Designing a nanobody against an Allomuricauda antibiotic biosynthesis monooxygenase family protein

A site where a strand edge runs beside helices poses a mixed chemical problem: a binder must satisfy exposed backbone groups, cover nonpolar surface and accommodate nearby charges of both signs. Here the site belongs to an antibiotic biosynthesis monooxygenase family protein from an unclassified Allomuricauda. All structures and outcomes are computed predictions, and experiments might show otherwise.

Target sequence: MYVVIYKFEVTQGQEPQFKKAWAKLTKAFMEHASSLGSRLHTDKNGDFIAYAQWPDEETFVQSKSRLPKYAMELGPQMEALCISISIIHRLNVTMDFLKRG

Starting nanobody: DVQLVESGGGLVQAGGSLRLSCAASGFRLSDNSAYWGRQAPGKGREWVSGIWNEDGYTAYASSVKGRFTISRDNAKNTLYLQMNNLKPEDTALYYCVKMERRVSEDGTIERIIKYWGQGTQVTVSS

Predicted structure:
């Protein structure tokens, strides 16, 4: 299981719109690109941090190419609300003690 | 110094056309990805159309597809947006954006940093 941690610096005042755009894009990856889901957080600086879970690294690398045409604008729409976006970690899960709900 | 200066906005009747220009300095448009965004009063920023340096691919938001055309003139270092069949809902501040993308060896995007222009107002009357 592969995990990517993102940091989003969102334009001041656009945070509600960013959350909506992020949710639309995340749902598209879950439906069409085999994402195992994601969680969005805020940190102490007010930036957004996302935990994104994938079956493996190859599925993550191929994920954008698997989106249908209607979803191709979702990334750009989310990006338009951000000052910057970065991957801050790429992780392999070695032990998993999370409860399954 | 990265600068982006938009022009060509104004007041136009519904069904009309406008051509927006974005003069770039401090970098070459031929070497970079760029896009047009817009922001209507009381709404978030919306991506309108982009052109990607990697393969010259152009893409459009569904709300403008078939009506707007993005292009660039590398000799003039200028990005254009031809807007046809304008509608009142196209009323917005239009701005161009330079996207700086850092790509890892596996082709995934590691980081996006953006530079904005001031924007040019487009107002479409009914």

Numbering is sequential along each chain and follows no antibody scheme. The starting nanobody's third binding loop, CDR3, pairs with a target strand, the backbones of binder E110 and I112 hydrogen-bonding to target I87 and I85. Binder D106 and E110 form salt bridges with target R90, while framework W47 rests on a target helix. Each candidate is made from the incumbent, the best design so far, and compared with it. All changes are in the binder.

(1) I113N/K114F, in CDR3, is predicted to boost binding greatly. K114 hydrogen-bonds to the backbone of target E79 and C82, whereas F114 lies against target E79, C82, I83, S84 and I85 and pairs its backbone with I83. N113 only grazes the target. Binder Y35 gains contact with target A80, and binder R101 loses its salt bridge to target E79. Aromatic packing and longer strand pairing probably outweigh that loss, although neither change is tested alone. This candidate becomes the incumbent.

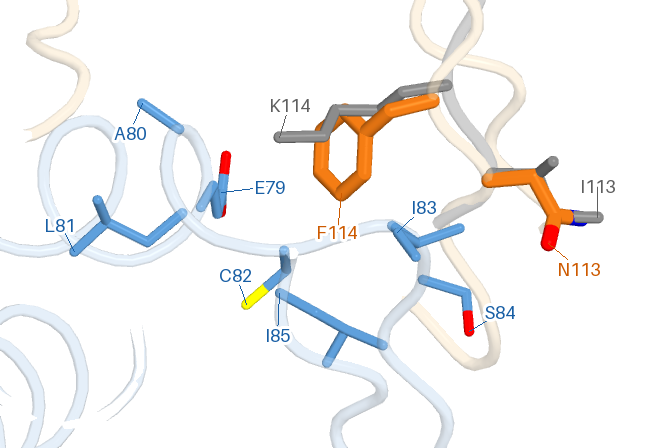
I113N/K114F beside target E79 through I85, with old side chains in gray, new ones in orange and target residues in blue. Only one of the repeated predictions is pictured each time, with dashes for its possible hydrogen bonds; the text goes by what most predictions agree on, which may be fewer bonds.

(2) With E110I/I112K, in the paired stretch of CDR3, predicted affinity is lower. Both positions keep their backbone bonds, but I110 cannot form the salt bridge to target R90. K112 gains a bridge to target E79 while approaching the like charge of target K64, which may cancel the benefit. The incumbent stays.

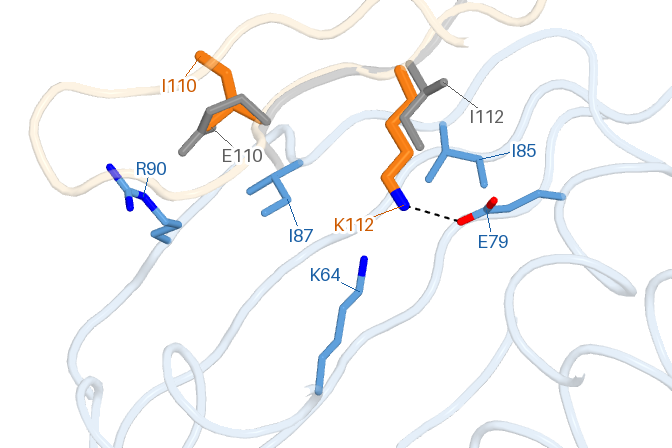
E110I/I112K with target K64, E79, I85, I87 and R90.

(3) N113T/F114W scores far below the incumbent. The contacts of F114 along the target strand give way to an uncertain binding arrangement. Tryptophan may be too large for the space that phenylalanine fills, but there is no reliable structure to show this, and T113 could contribute.

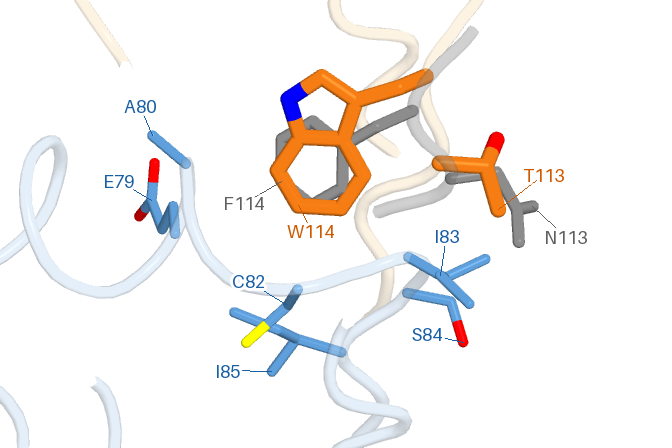
N113T/F114W near target E79, C82, I83, S84 and I85.

(4) T108M/R111M, in CDR3, leaves predicted affinity about the same and is not retained. T108 contacts target F60 and V61 and hydrogen-bonds to target R90, while M108 simply leans on R90. M111 meets target S86 more lightly than arginine does. New packing, including binder E110 against target I87, may offset the losses.

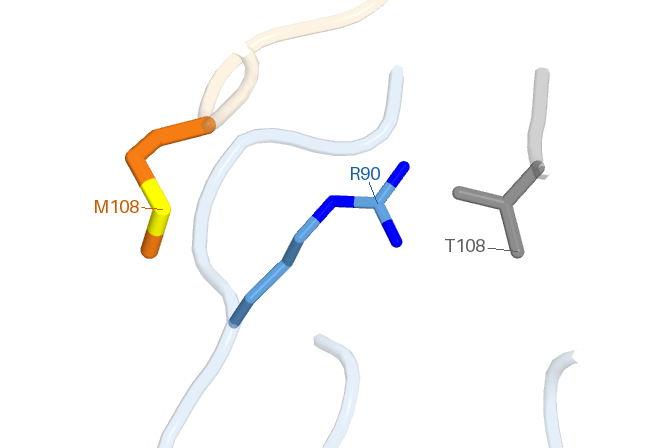
T108M beside target R90, with the old binder superimposed on the new pose.

(5) R111A/F114K is expected to hurt. A111 still contacts target S86, but the restored lysine gives up backbone pairing with target I83 and packing against S84 and I85. Its hydrogen bonds to the target backbone return, as does the bridge from binder R101 to target E79. These polar contacts appear to be a poor exchange for the ring.

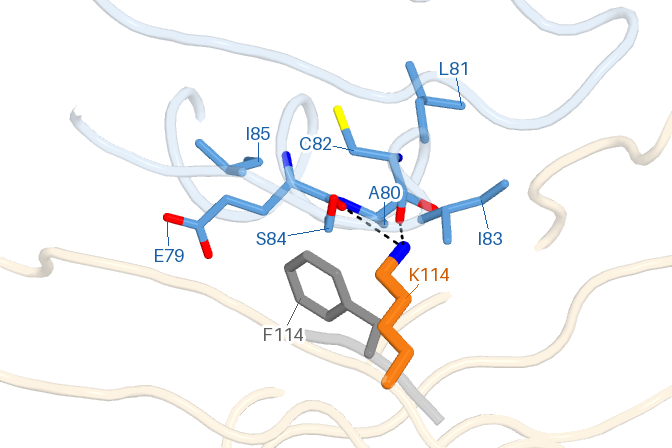
F114K alongside target residues E79 through I85.

(6) E110S is predicted to impair binding. Serine keeps the backbone bond to target I87 but loses the salt bridge to target R90, and binder D106 and T108 lose packing against target V61 and F60, respectively. This single change suggests that the glutamate's charge helps anchor this part of the loop.

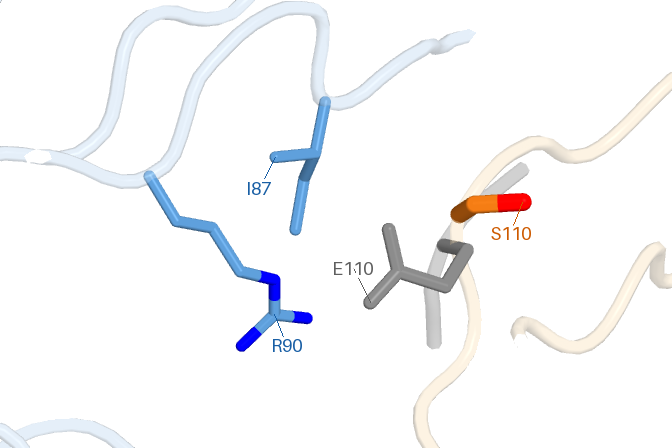
E110S with target I87 and R90.

(7) For E110Q/F114K, predicted affinity is lower than the incumbent's. Q110 reaches target R90 with a neutral hydrogen bond in place of the salt bridge. K114 bonds to the backbone of target E79 and C82 but lacks the ring's packing and the pairing with I83. Either loss could account for the decline.

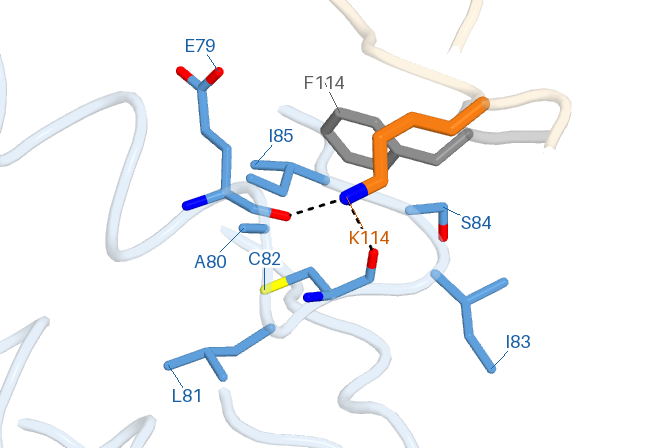
F114K and the target segment from E79 to I85.

(8) I112P is predicted to diminish binding sharply. I112 pairs its backbone with target I85, and the proline variant cannot be placed reliably on the target. Proline has no amide hydrogen to donate and restricts backbone shape, so it probably disrupts the middle of the paired strand.

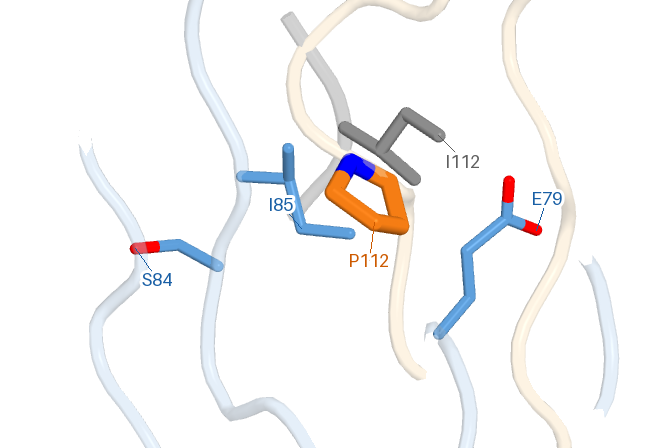
I112P near target E79, S84 and I85.

(9) M99V/I112L, in CDR3, scores far above the incumbent. L112 keeps the backbone bond to target I85 and adds packing against target E79 and I85, while V99 gives up methionine's faint contact with E79. Binder W116 replaces Y35 against target A80. Leucine, which branches farther from the backbone than isoleucine, may fit this surface better, although its effect cannot be separated from that of V99. Both changes are carried forward.

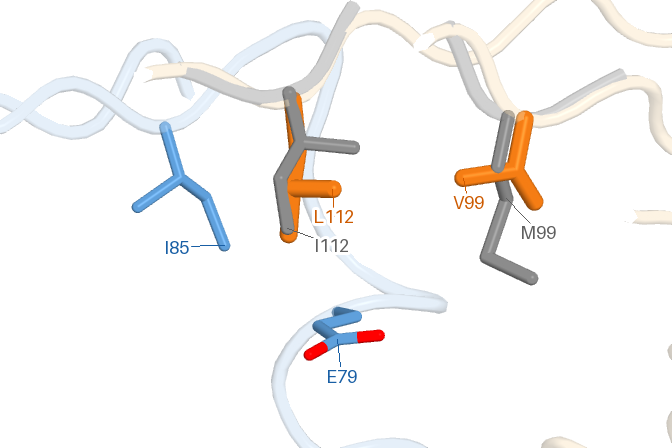
M99V/I112L with target E79 and I85.

(10) W52Y, in CDR2, is predicted to improve binding. Neither tryptophan nor the smaller tyrosine makes a lasting contact with the target, so the interface contacts do not explain the gain. The change joins the incumbent.

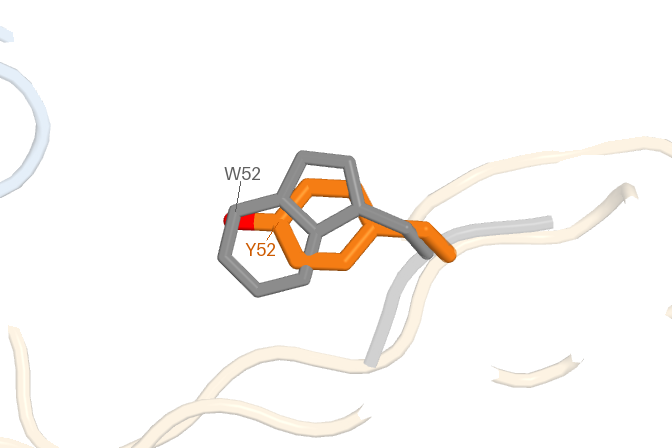
W52Y, with no target residue close enough to be drawn.

(11) D106L/N113W, in CDR3, is expected to hurt. L106 removes a like-charge encounter with target E57, but target R90 loses its salt bridges to both binder D106 and E110. W113 settles against target S84 as binder F114 loses packing on S84 and I85. The new contact may therefore come at its neighbor's expense.

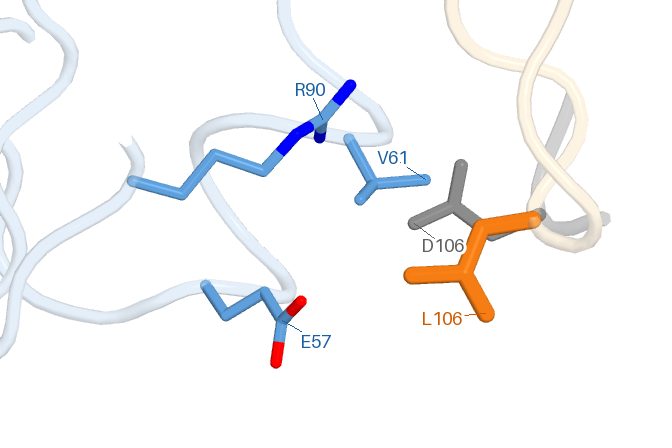
D106L among target E57, V61 and R90.

(12) With E110W, predicted affinity is lower. Tryptophan preserves the backbone bond and spreads over target Y6, I85, S86 and I87, and binder R111 gains a salt bridge to target E9. However, both bridges to target R90 disappear, along with the packing of binder T108 on target F60. The added surface apparently does not make up for them.

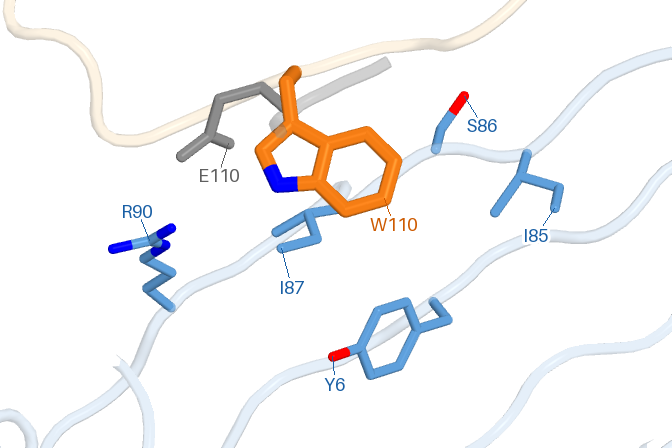
E110W with target Y6, I85, S86, I87 and R90.

(13) I109Q/R111K, in CDR3, scores about level with the incumbent, which stays. Where I109 only brushes the target, Q109 rests against target I88 and hydrogen-bonds to its backbone. K111 has a looser contact with target S86, and target R90 exchanges its bridge with binder D106 for a bond to the backbone of binder T108. Gains and losses seem to balance.

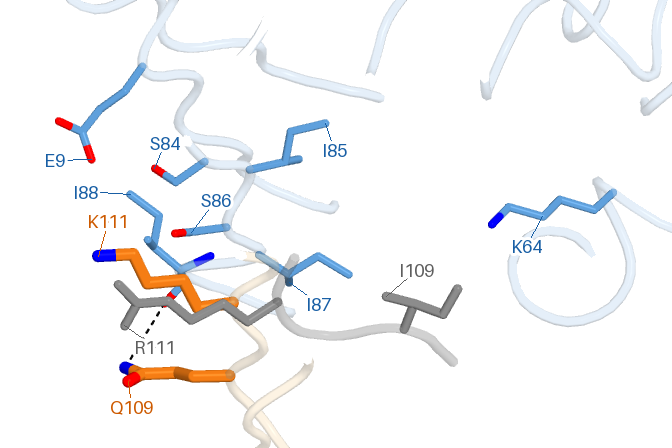
I109Q/R111K near target E9, K64 and S84 through I88.

(14) T108F/F114H is predicted to impair binding severely. In the incumbent, T108 sits against target F60 and F114 covers the start of the target strand, but the candidate has no dependable placement. Extra bulk at 108 or a more polar ring at 114 could be responsible.

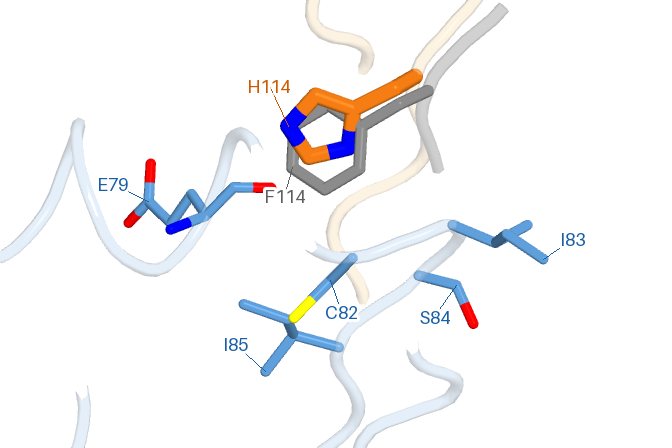
F114H beside target E79 and C82 through I85.

(15) For T108N/F114L, predicted affinity is much lower. N108 leaves target F60 and only skims V61 and R90. L114 keeps the backbone bond to target I83 and contact with E79 and C82, but no longer packs along I83, S84 and I85. Backbone pairing thus appears insufficient when side-chain packing thins at both positions.

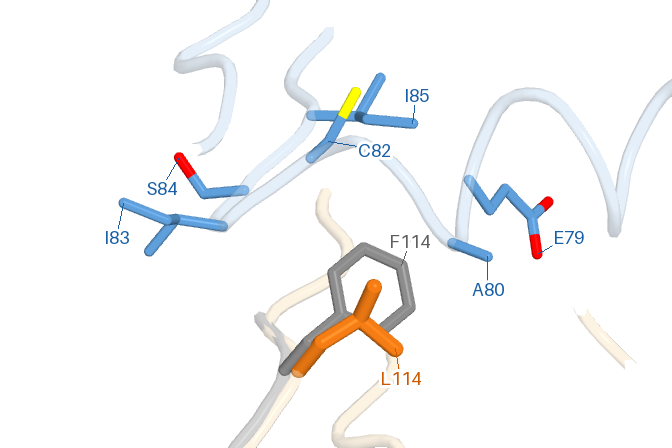
F114L with target E79, A80 and C82 through I85.

(16) T108Q is predicted to diminish binding. The longer side chain lies against target R90 instead of F60, and binder E110 loses its salt bridge to that arginine. Binder R111 trades packing for a hydrogen bond at target S86. Glutamine may disturb a charge pair that the compact threonine leaves intact.

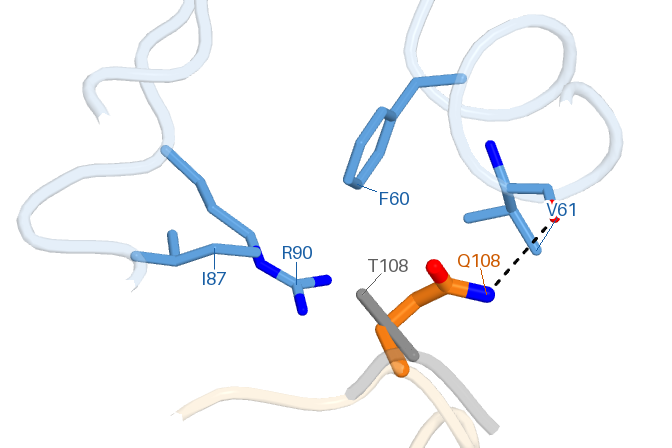
T108Q among target F60, V61, I87 and R90.

(17) E100D, in CDR3, is expected to make little difference. Neither acid engages the target steadily, so shortening the side chain while keeping its charge plausibly leaves the interface undisturbed. The incumbent keeps E100.

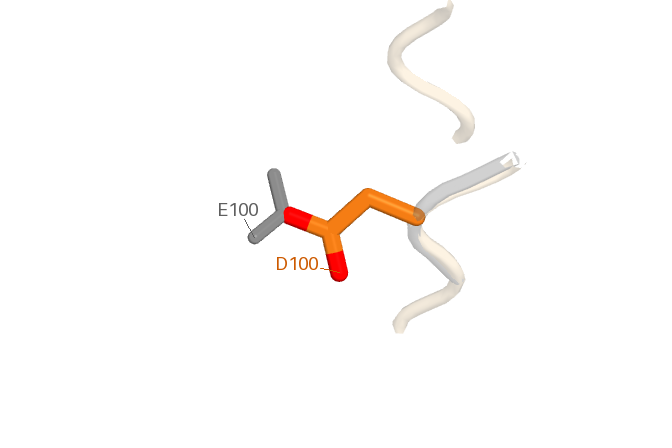
E100D, with no target residue near enough to appear.

(18) E110R/F114W scores far below the incumbent. Its position on the target is too uncertain to assign contacts. Arginine replaces an acidic partner of target R90 with a like charge, and tryptophan enlarges the ring that lies along the target strand. Either could unsettle the loop.

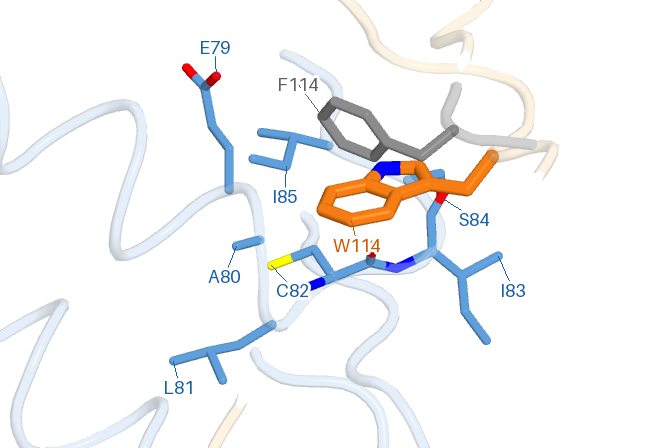
F114W near target E79 through I85, with the variant superimposed on the earlier design's pose.

(19) Y35P/F114M, spanning CDR1 and CDR3, is predicted to impair binding. P35 loses tyrosine's slight contact with target E79 and A80. M114 retains backbone pairing with target I83 and packing on E79 and I83, but not on C82, S84 or I85. A flexible chain may cover this patch less well than a flat ring, and proline may separately strain the binder.

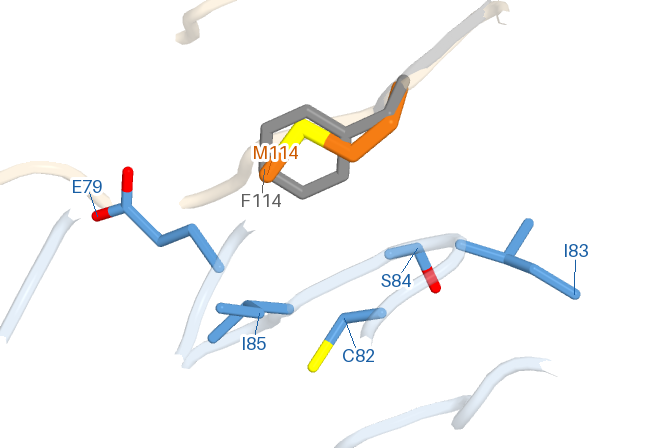
F114M beside target E79 and C82 through I85.

The best design overall is candidate 10, which carries W52Y/M99V/I112L/I113N/K114F. Its predicted affinity is much higher than that of the starting nanobody, and its interface is modelled with confidence.

Final sequence: DVQLVESGGGLVQAGGSLRLSCAASGFRLSDNSAYWGRQAPGKGREWVSGIYNEDGYTAYASSVKGRFTISRDNAKNTLYLQMNNLKPEDTALYYCVKVERRVSEDGTIERLNFYWGQGTQVTVSS

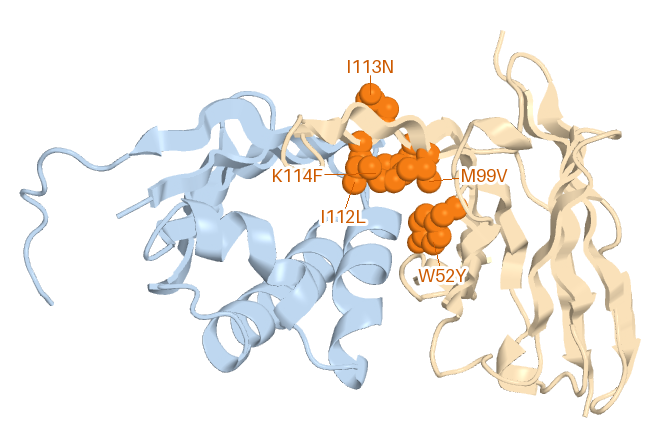
The final complex, with the target in pale blue, the binder in pale orange and side chains that differ from the start as orange spheres.

The predictions favor a CDR3 that pairs with the target strand, binder positions 110, 112 and 114 bonding to the backbone of target I87, I85 and I83. Near target E79 and I85 they favor nonpolar side chains, with leucine at 112 and phenylalanine at 114, although these arrive together with V99 and N113, respectively. Near target R90 they favor glutamate at 110, accompanied by D106 and a compact threonine at 108 against target F60. Framework R45, W47 and S62 add contacts with target Q14, E73, P76 and Q77 but remain untested. Tyrosine is preferred to tryptophan at binder position 52 for no evident interface reason, and E100D, T108M/R111M and I109Q/R111K are tolerated.

The predictions argue against proline at 112, glutamine at 108 and loss of the salt bridge from binder E110 to target R90, even in exchange for more packing. Every candidate that replaces binder F114, whether with lysine, histidine, leucine, methionine or tryptophan, also fares worse, though each carries a second change.